# Substitutions in a nanobody against an archaeal HhH-GPD protein

Target, an HhH-GPD domain-containing protein from Archaea: MVEKYNGDLNKILNLPYDEAKGKLTTIKGIGPKTADVLLMAIKGEQVLPIDVHIFRIMRRLGIANEKDNYETLRAKLESEIPPAQRTKTHLILIEFGRQICREQNPKCEECPIKGYCKVRRDDMQTLSTFTSSHRL

Starting nanobody (VHH): QVQLVESGGGLVQAGGSLRLSCAASGSTLRGYILGWYRQAPGKQREVVATSLPDGITLYADSVKGRFTISRDNDKNTVDLQMNNLKPEDTADYYCRAANIRGGIFEGAYWGQGTQVTVSS

Here is the predicted structure of the unmutated complex.
Amino acid sequence: MVEKYNGDLNKILNLPYDEAKGKLTTIKGIGPKTADVLLMAIKGEQVLPIDVHIFRIMRRLGIANEKDNYETLRAKLESEIPPAQRTKTHLILIEFGRQICREQNPKCEECPIKGYCKVRRDDMQTLSTFTSSHRL
Amino acid sequence: QVQLVESGGGLVQAGGSLRLSCAASGSTLRGYILGWYRQAPGKQREVVATSLPDGITLYADSVKGRFTISRDNDKNTVDLQMNNLKPEDTADYYCRAANIRGGIFEGAYWGQGTQVTVSS
């Protein structure tokens, strides 16, 4: 068992991102988000996985619509966020969703980007500026 | 918060060996996905070897059979034994510790790097 997984995982380590992700998602229980998280952890891939917090935030900001799925929203965010900033942005958005833009009882009065939430702009530049000024 | 410090880099002739060591402070490395990465001038950083918490080790094809990653949870270290070194192994080498909890990426810590130069 361990040696079989060793060989398969070692091949995945050596594949380009798209091929590695394709192979991971063939494994039962591994969806696109889990595959991206694994690739970030074992290969250092510069992707921006979309978890439930990030989905919620992007829907509330008007960036994600009802037709978006994991891959379409990830592509939208990655098109505006340089690779070197993606891991940091991922972590900041999750914490923002846990602490401020919560599922229940969001702290909108404390929200540093509340002014952009109502204009329904795709304001990836403003979000990048926010994450850059909040050093992690 | 985990701080990582690499050591063991230097100048070595082709065919030689070096052992890199990465010492952690601030938290145990137990449970972390540990890795060694390298970046040669003008190139992108690439993974060299990865050690999973369950004992699985993974290697880039370019170093398989020559490099060995090992972790010591008691000393809170992760090492990279590099044998039969080649000029193309010349790079800055970085230690990384990554954590996943419940399927969520919780972040990664990087060391400052240690330079390895392999002369022909």
């Amino acid at each position: 068992m361990v040696e079989k997984y060793n060989g398969d995982l070692n091949k995945i380590l050596n594949l380009p991102y798209d091929e590695a992700k394709g192979k991971l998602t063939t494994i039962k229980g591994i969806g696109p988000k889990t595959a991206d998280v694994l690739l970030m952890a074992i290969k250092g891939e510069q992707v921006l996985p979309i978890d439930v917090h990030i989905f919620r935030i992007m829907r509330r900001l008007g960036i994600a619509n009802e037709k978006d799925n994991y891959e379409t929203l990830r592509a939208k965010l990655e098109s505006e966020i340089p690779p070197a900033q993606r891991t940091k942005t991922h972590l900041i958005l999750i914490e923002f969703g846990r602490q401020i833009c919560r599922e229940q009882n969001p702290k909108c009065e404390e929200c540093p980007i509340k002014g952009y939430c109502k204009v329904r702009r795709d304001d990836m530049q403003t979000l990048s500026t926010f994450t850059s000024s909040h050093r992690l | 918060q985990v701080q990582l410090v690499e050591s063991g880099g230097g100048l070595v002739q082709a065919g030689g060996s070096l052992r890199l060591s990465c010492a952690a402070s601030g938290s145990t490395l137990r449970g972390y996905i540990l890795g060694w990465y390298r970046q040669a001038p003008g190139k992108q950083r690439e993974v060299v070897a990865t050690s999973l918490p369950d004992g699985i080790t993974l290697y880039a094809d370019s170093v398989k059979g020559r490099f060995t990653i090992s972790r010591d949870n008691d000393k809170n270290t992760v090492d990279l034994q590099m044998n039969n070194l080649k000029p193309e192994d010349t790079a800055d080498y970085y230690c990384r510790a990554a954590n996943i909890r419940g399927g969520i990426f919780e972040g990664a810590y990087w060391g400052q790097g240690t330079q390895v130069t392999v002369s022909s």

The site was mostly helical. The binder's CDR2 and nearby framework met target Leu9, Asn10, Leu13 and Asn14, while CDR1, CDR3 and further CDR2 and framework residues covered the stretch from target Lys33 to Gly44. Numbering runs sequentially along each chain.

All structures and binding outcomes here were computed, not measured. Each mutant was compared with the parent, the best design up to that point.

## 1. I33G+T50H+Y59V+I100V

Upon I33G+T50H+Y59V+I100V, the complex was predicted to form less readily. The binder took a different pose. Gly33 only grazed target Ala41, where Ile33 had packed against Ala41 and Ile42. His50 lost the hydrogen bond to the target Ile42 backbone, and Val59 lost those to Asn10 and Asn14. Val100 added contact with target Met40, but individual effects could not be separated.

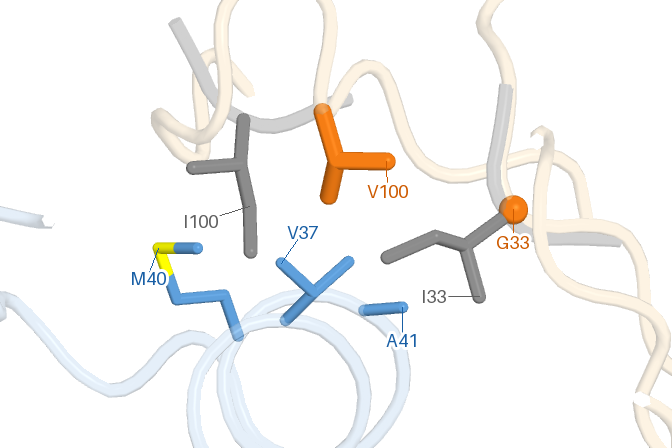
I100V and I33G near target Val37, Met40 and Ala41, with the parent laid onto the new pose (old side chains gray, new orange, target blue). The close-ups each come from a single predicted structure, whose polar contacts are dashed; only those that persist from model to model count as bonds in the text.

## 2. T57R+L58E+I104G+F105R

The T57R+L58E+I104G+F105R mutant was expected to bind far less tightly than the parent. No reliable pose emerged. Binder Leu58 had rested on target Leu9, Asn10 and Leu13, and Phe105 on Val37, Met40, Ala41 and Thr87. Placing charges on both largely nonpolar patches probably mattered more than changing the peripheral Thr57 and Ile104.

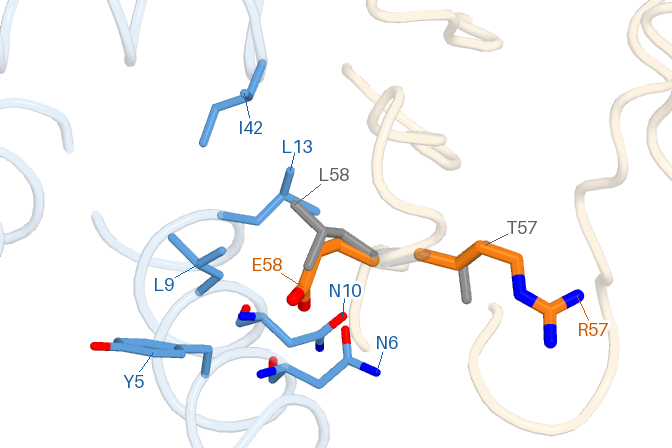
L58E and T57R laid onto the parent's pose, near target Asn6, Leu9, Asn10 and Leu13.

## 3. L58V

Logged L58V. Predicted affinity: much worse. This CDR2 substitution alone left no dependable pose. Valine is hydrophobic but shorter and branched nearer the backbone, so it presumably could not reach target Leu9 and Leu13 as leucine had.

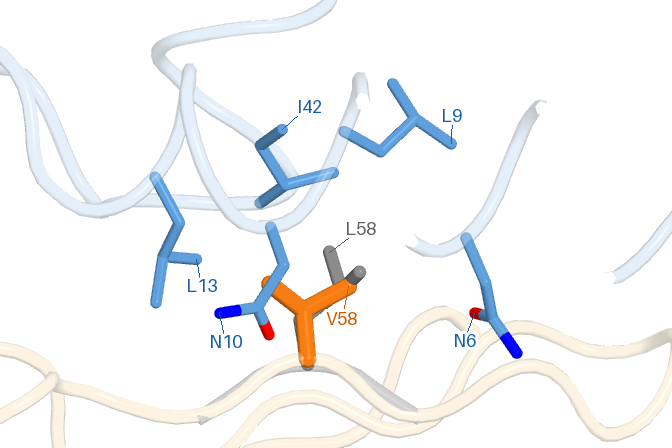
L58V laid onto the parent's pose, beside target Leu9, Asn10 and Leu13.

## 4. G103D

G103D vs. the parent in predicted binding: advantage to the mutant. In CDR3, Asp103 kept glycine's backbone hydrogen bond to target Lys33, added a salt bridge to it, and packed against Lys33 and Thr34. Pairing a carboxylate with the lysine's positive charge likely explained the gain. This mutant became the parent.

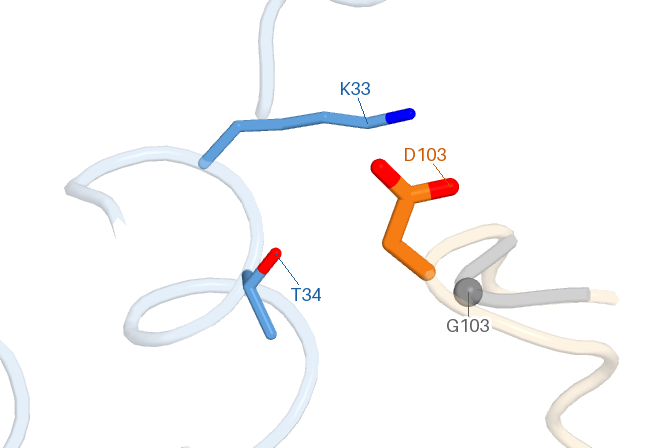
G103D beside target Lys33 and Thr34.

## 5. F105S

Upon F105S, the modelled complex formed far less readily. Binder Phe105 had covered target Val37, Met40, Ala41, Thr87 and His90, whereas the serine mutant could not be placed with confidence. A small polar side chain probably left this hydrophobic surface unfilled.

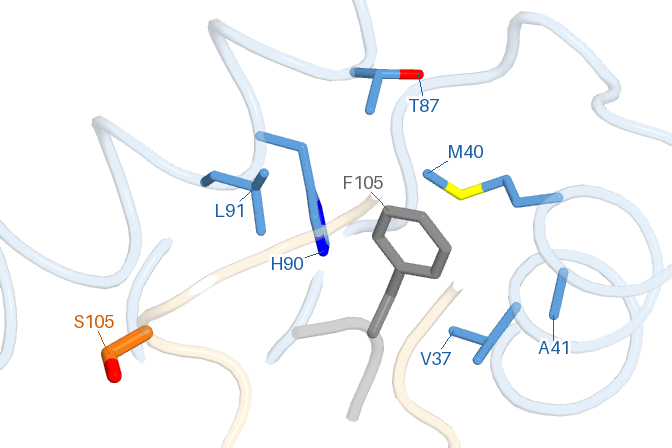
F105S laid onto the parent's pose, among target Val37, Met40, Ala41, Thr87 and His90.

## 6. I56T+I104T+F105L+E106I

The I56T+I104T+F105L+E106I mutant was predicted to bind more tightly than the parent. Binder Leu105 kept target Met40 and His90, exchanging Val37, Ala41 and Thr87 for Leu91, and Asp103 gained a hydrogen bond to target Thr34. Thr56 gave up the packing on target Asn6, while Thr104 and Ile106 stayed marginal. No single substitution could be credited, and all four were carried into the new parent.

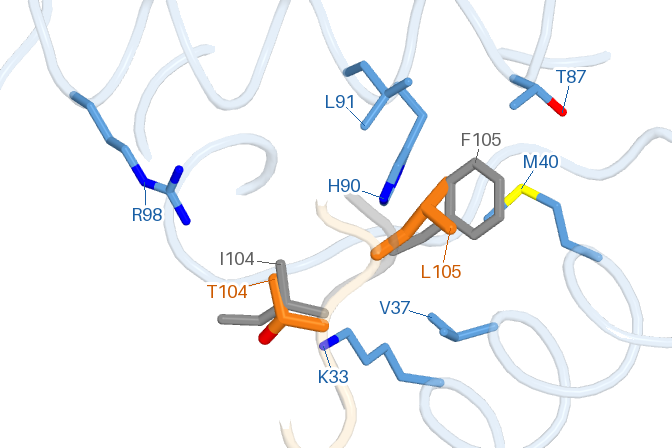
F105L and I104T near target Lys33, Val37, Met40, His90 and Leu91.

## 7. L52N+D54Q+R96H+I100W

Logged L52N+D54Q+R96H+I100W. Computed affinity: sharply reduced. No credible pose was found. Binder Arg96 had hydrogen-bonded to the backbone of target Met40 and Ala41, which the shorter histidine might not reach, and tryptophan may have been too bulky for Ile100's place on Val37 and Ala41. Binder Leu52 had only brushed the target, and Asp54 had leaned on its Met1.

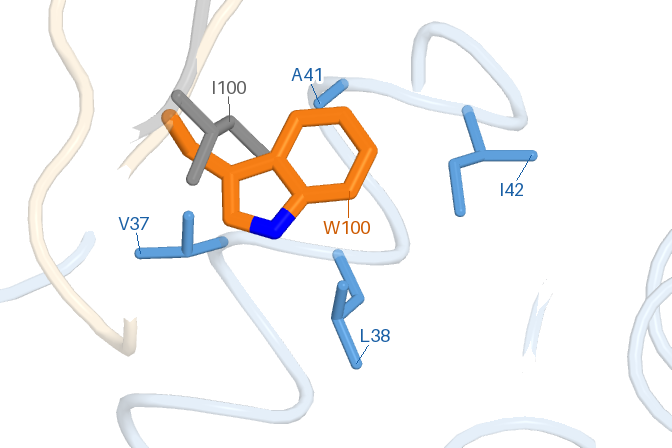
I100W near target Val37, Leu38, Ala41 and Ile42.

## 8. G31D

G31D vs. the parent in modelled binding: roughly a tie. Neither glycine nor aspartate at this CDR1 position made lasting contact with the target, so the new charge apparently had no partner. The parent was kept.

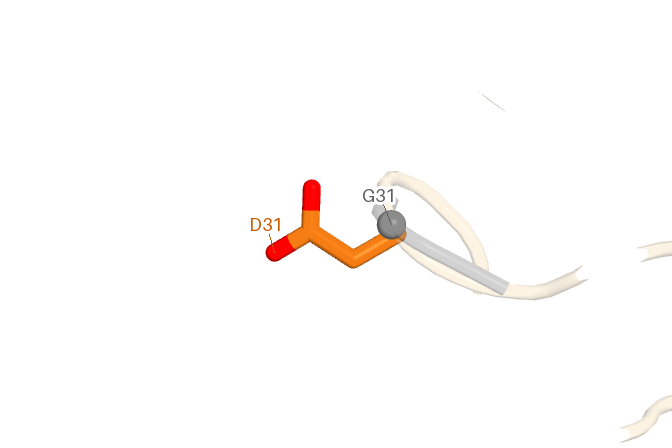
G31D, with no target residue close enough to draw.

## 9. Y59R+R96E+D103E+G107K

Upon Y59R+R96E+D103E+G107K, the complex was predicted to form much less readily. The pose could not be determined. Unlike binder Arg96, glutamate could not donate hydrogen bonds to the target backbone, a plausible cause. Glu103 kept the charge that had paired with target Lys33, but on a longer arm. Its effect was not separable from that of replacing binder Tyr59, which had bonded through its backbone, or the peripheral Gly107.

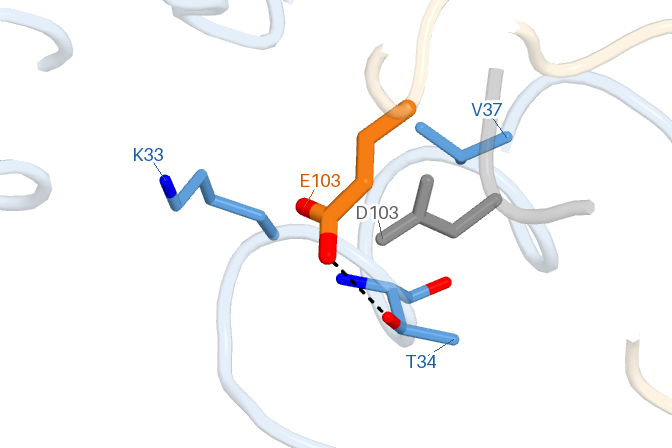
D103E near target Lys33, Thr34 and Val37.

## 10. N99R

The N99R mutant was expected to bind about as well as the parent. Although it lay in CDR3 between the contacting Ala98 and Ile100, position 99 did not consistently touch the target with either side chain. The substitution was not retained.

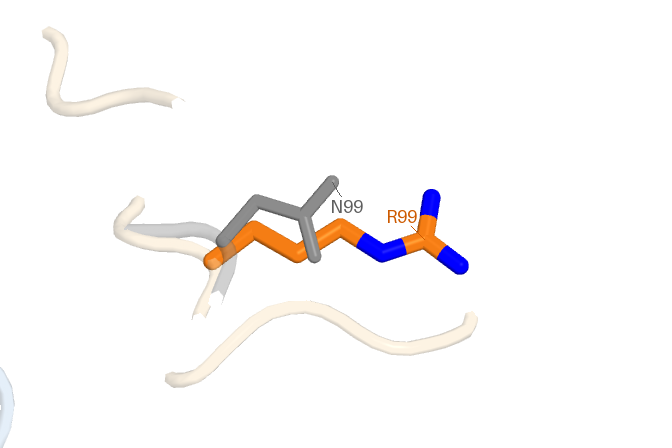
N99R, with no target residue within drawing range.

## 11. I106P

Logged I106P. Predicted affinity: far lower. No trustworthy pose remained, which the loss of binder Ile106's faint contact with target Leu91 did not explain. Proline restricts the backbone and lacks an amide hydrogen, so it may have distorted CDR3 next to Leu105.

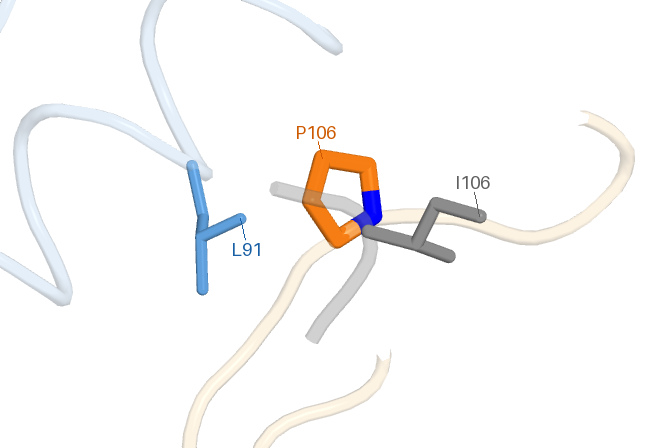
I106P laid onto the parent's pose, near target Leu91.

## 12. R96N+A98V+T104Y+L105V

R96N+A98V+T104Y+L105V vs. the parent in computed binding: a large advantage to the parent. The pose shifted. Binder Asn96 lost arginine's hydrogen bonds, and Ile100 came off target Ala41. Val98 left Ala41 and Val105 left Met40, His90 and Leu91, both settling on target Val37. Tyr104 reached target Asp51, which apparently did not make up for these losses.

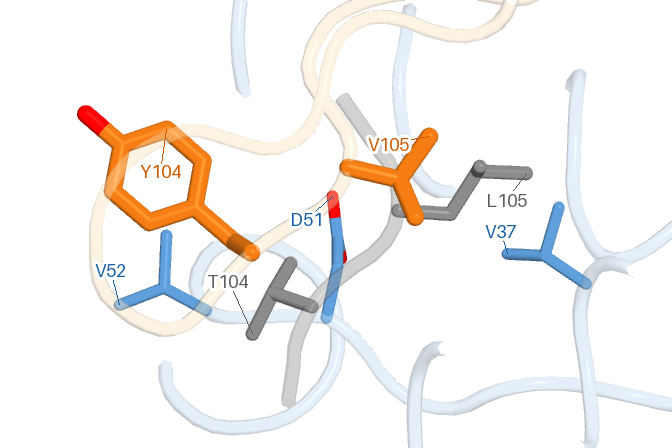
L105V and T104Y near target Val37, Asp51 and Val52, with the parent laid onto the new pose.

## 13. T28S

Upon T28S, the modelled complex formed about as readily. This conservative CDR1 substitution removed a methyl group from a residue with no stable target contact before or after. The parent was unchanged.

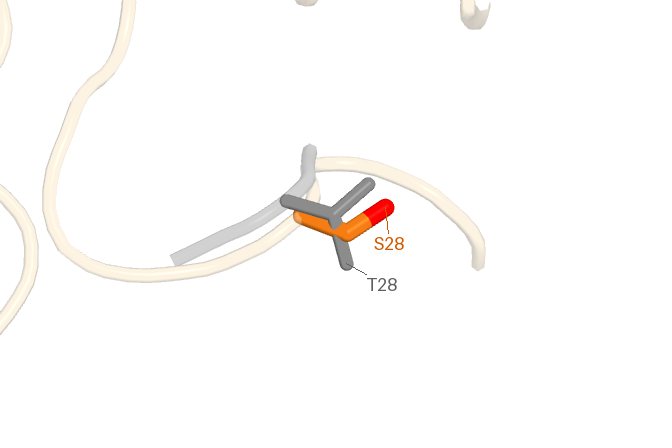
T28S, with no target residue near enough to show.

## 14. D103L

The D103L mutant was predicted to bind much less tightly than the parent. In a shifted pose, binder Leu103 packed against target Lys33 and Pro49 and made a backbone hydrogen bond to His90, but the salt bridge and the hydrogen bonds to Lys33 and Thr34 were gone. Since glycine had held the pose in the starting design, leucine's nonpolar bulk probably hurt beyond the loss of charge.

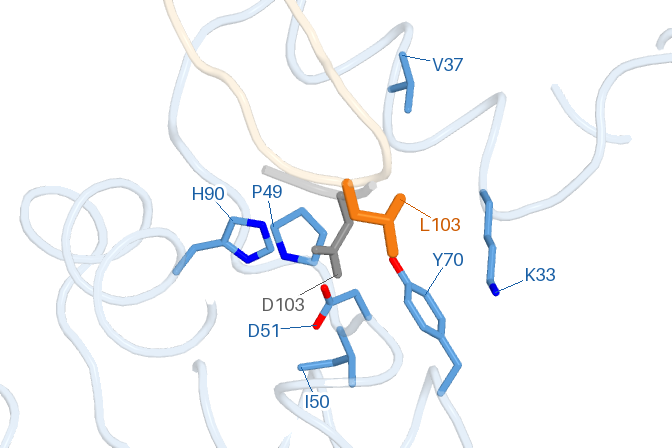
D103L near target Lys33, Pro49 and His90, with the parent laid onto the new pose.

## 15. D103G+I106A+G107A+A108P

Logged D103G+I106A+G107A+A108P. Expected affinity: greatly worsened. The pose moved, with binder Gly103 merely skimming target Lys33 and Val37, and positions 106 to 108 losing their light contacts around Leu91. Binder Leu105 slid from target His90 and Leu91 toward Ala41, which Ala98 left. Losing the salt bridge and reshaping the loop may both have contributed.

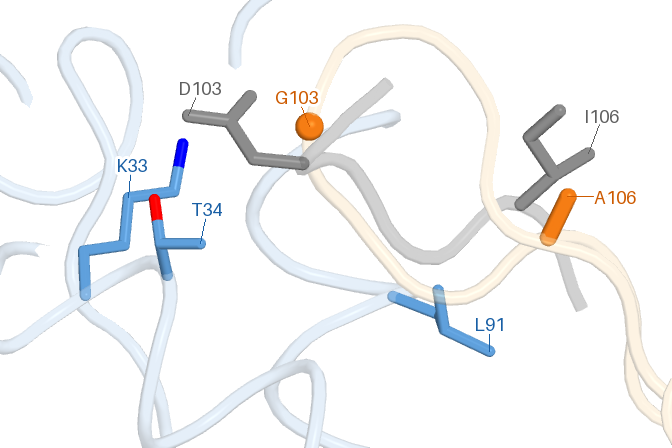
D103G and I106A near target Lys33, Thr34 and Leu91.

## The final design

The best design was mutant 6, carrying I56T+G103D+I104T+F105L+E106I. It was predicted to bind better than the starting nanobody, with a confidently modelled interface.

Final sequence: QVQLVESGGGLVQAGGSLRLSCAASGSTLRGYILGWYRQAPGKQREVVATSLPDGTTLYADSVKGRFTISRDNDKNTVDLQMNNLKPEDTADYYCRAANIRGDTLIGAYWGQGTQVTVSS

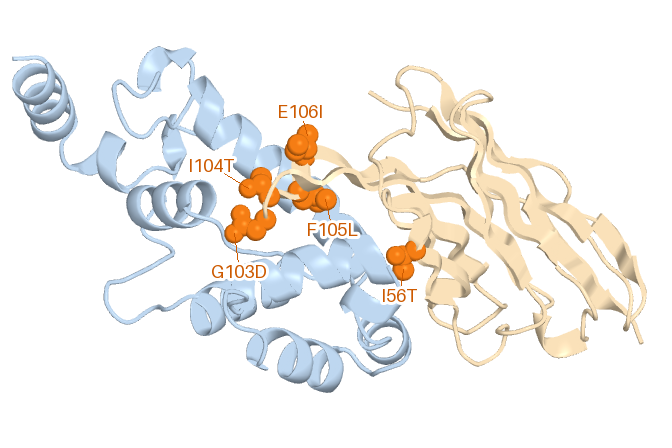
The whole final complex, with the target pale blue, the binder pale orange and side chains that differ from the start as orange spheres.

## What this target wants

The predictions favored two hydrophobic anchors on the binder: leucine at 58, against target Leu9 and Leu13, and leucine or phenylalanine at 105, against target Met40 and His90. They also favored aspartate at 103, paired with target Lys33 and Thr34.

The better models kept binder Ile33, Ala98 and Ile100 around target Ala41, with Arg96, Thr50 and Tyr37 hydrogen-bonded to the target backbone between Met40 and Gly44. Binder Val47 packed on target Leu13 and Lys43, while Tyr59 and Asp61 bonded to Asn14. None of these binder positions was varied alone, so their individual importance remained uncertain.

The predictions disfavored valine at 58, serine at 105, leucine at 103 and proline at 106. Mutants that put charges at 58 and 105 or replaced Arg96 also fared badly, though always with other changes present. The substitutions tried at 28, 31 and 99, which lacked steady target contact, made little predicted difference.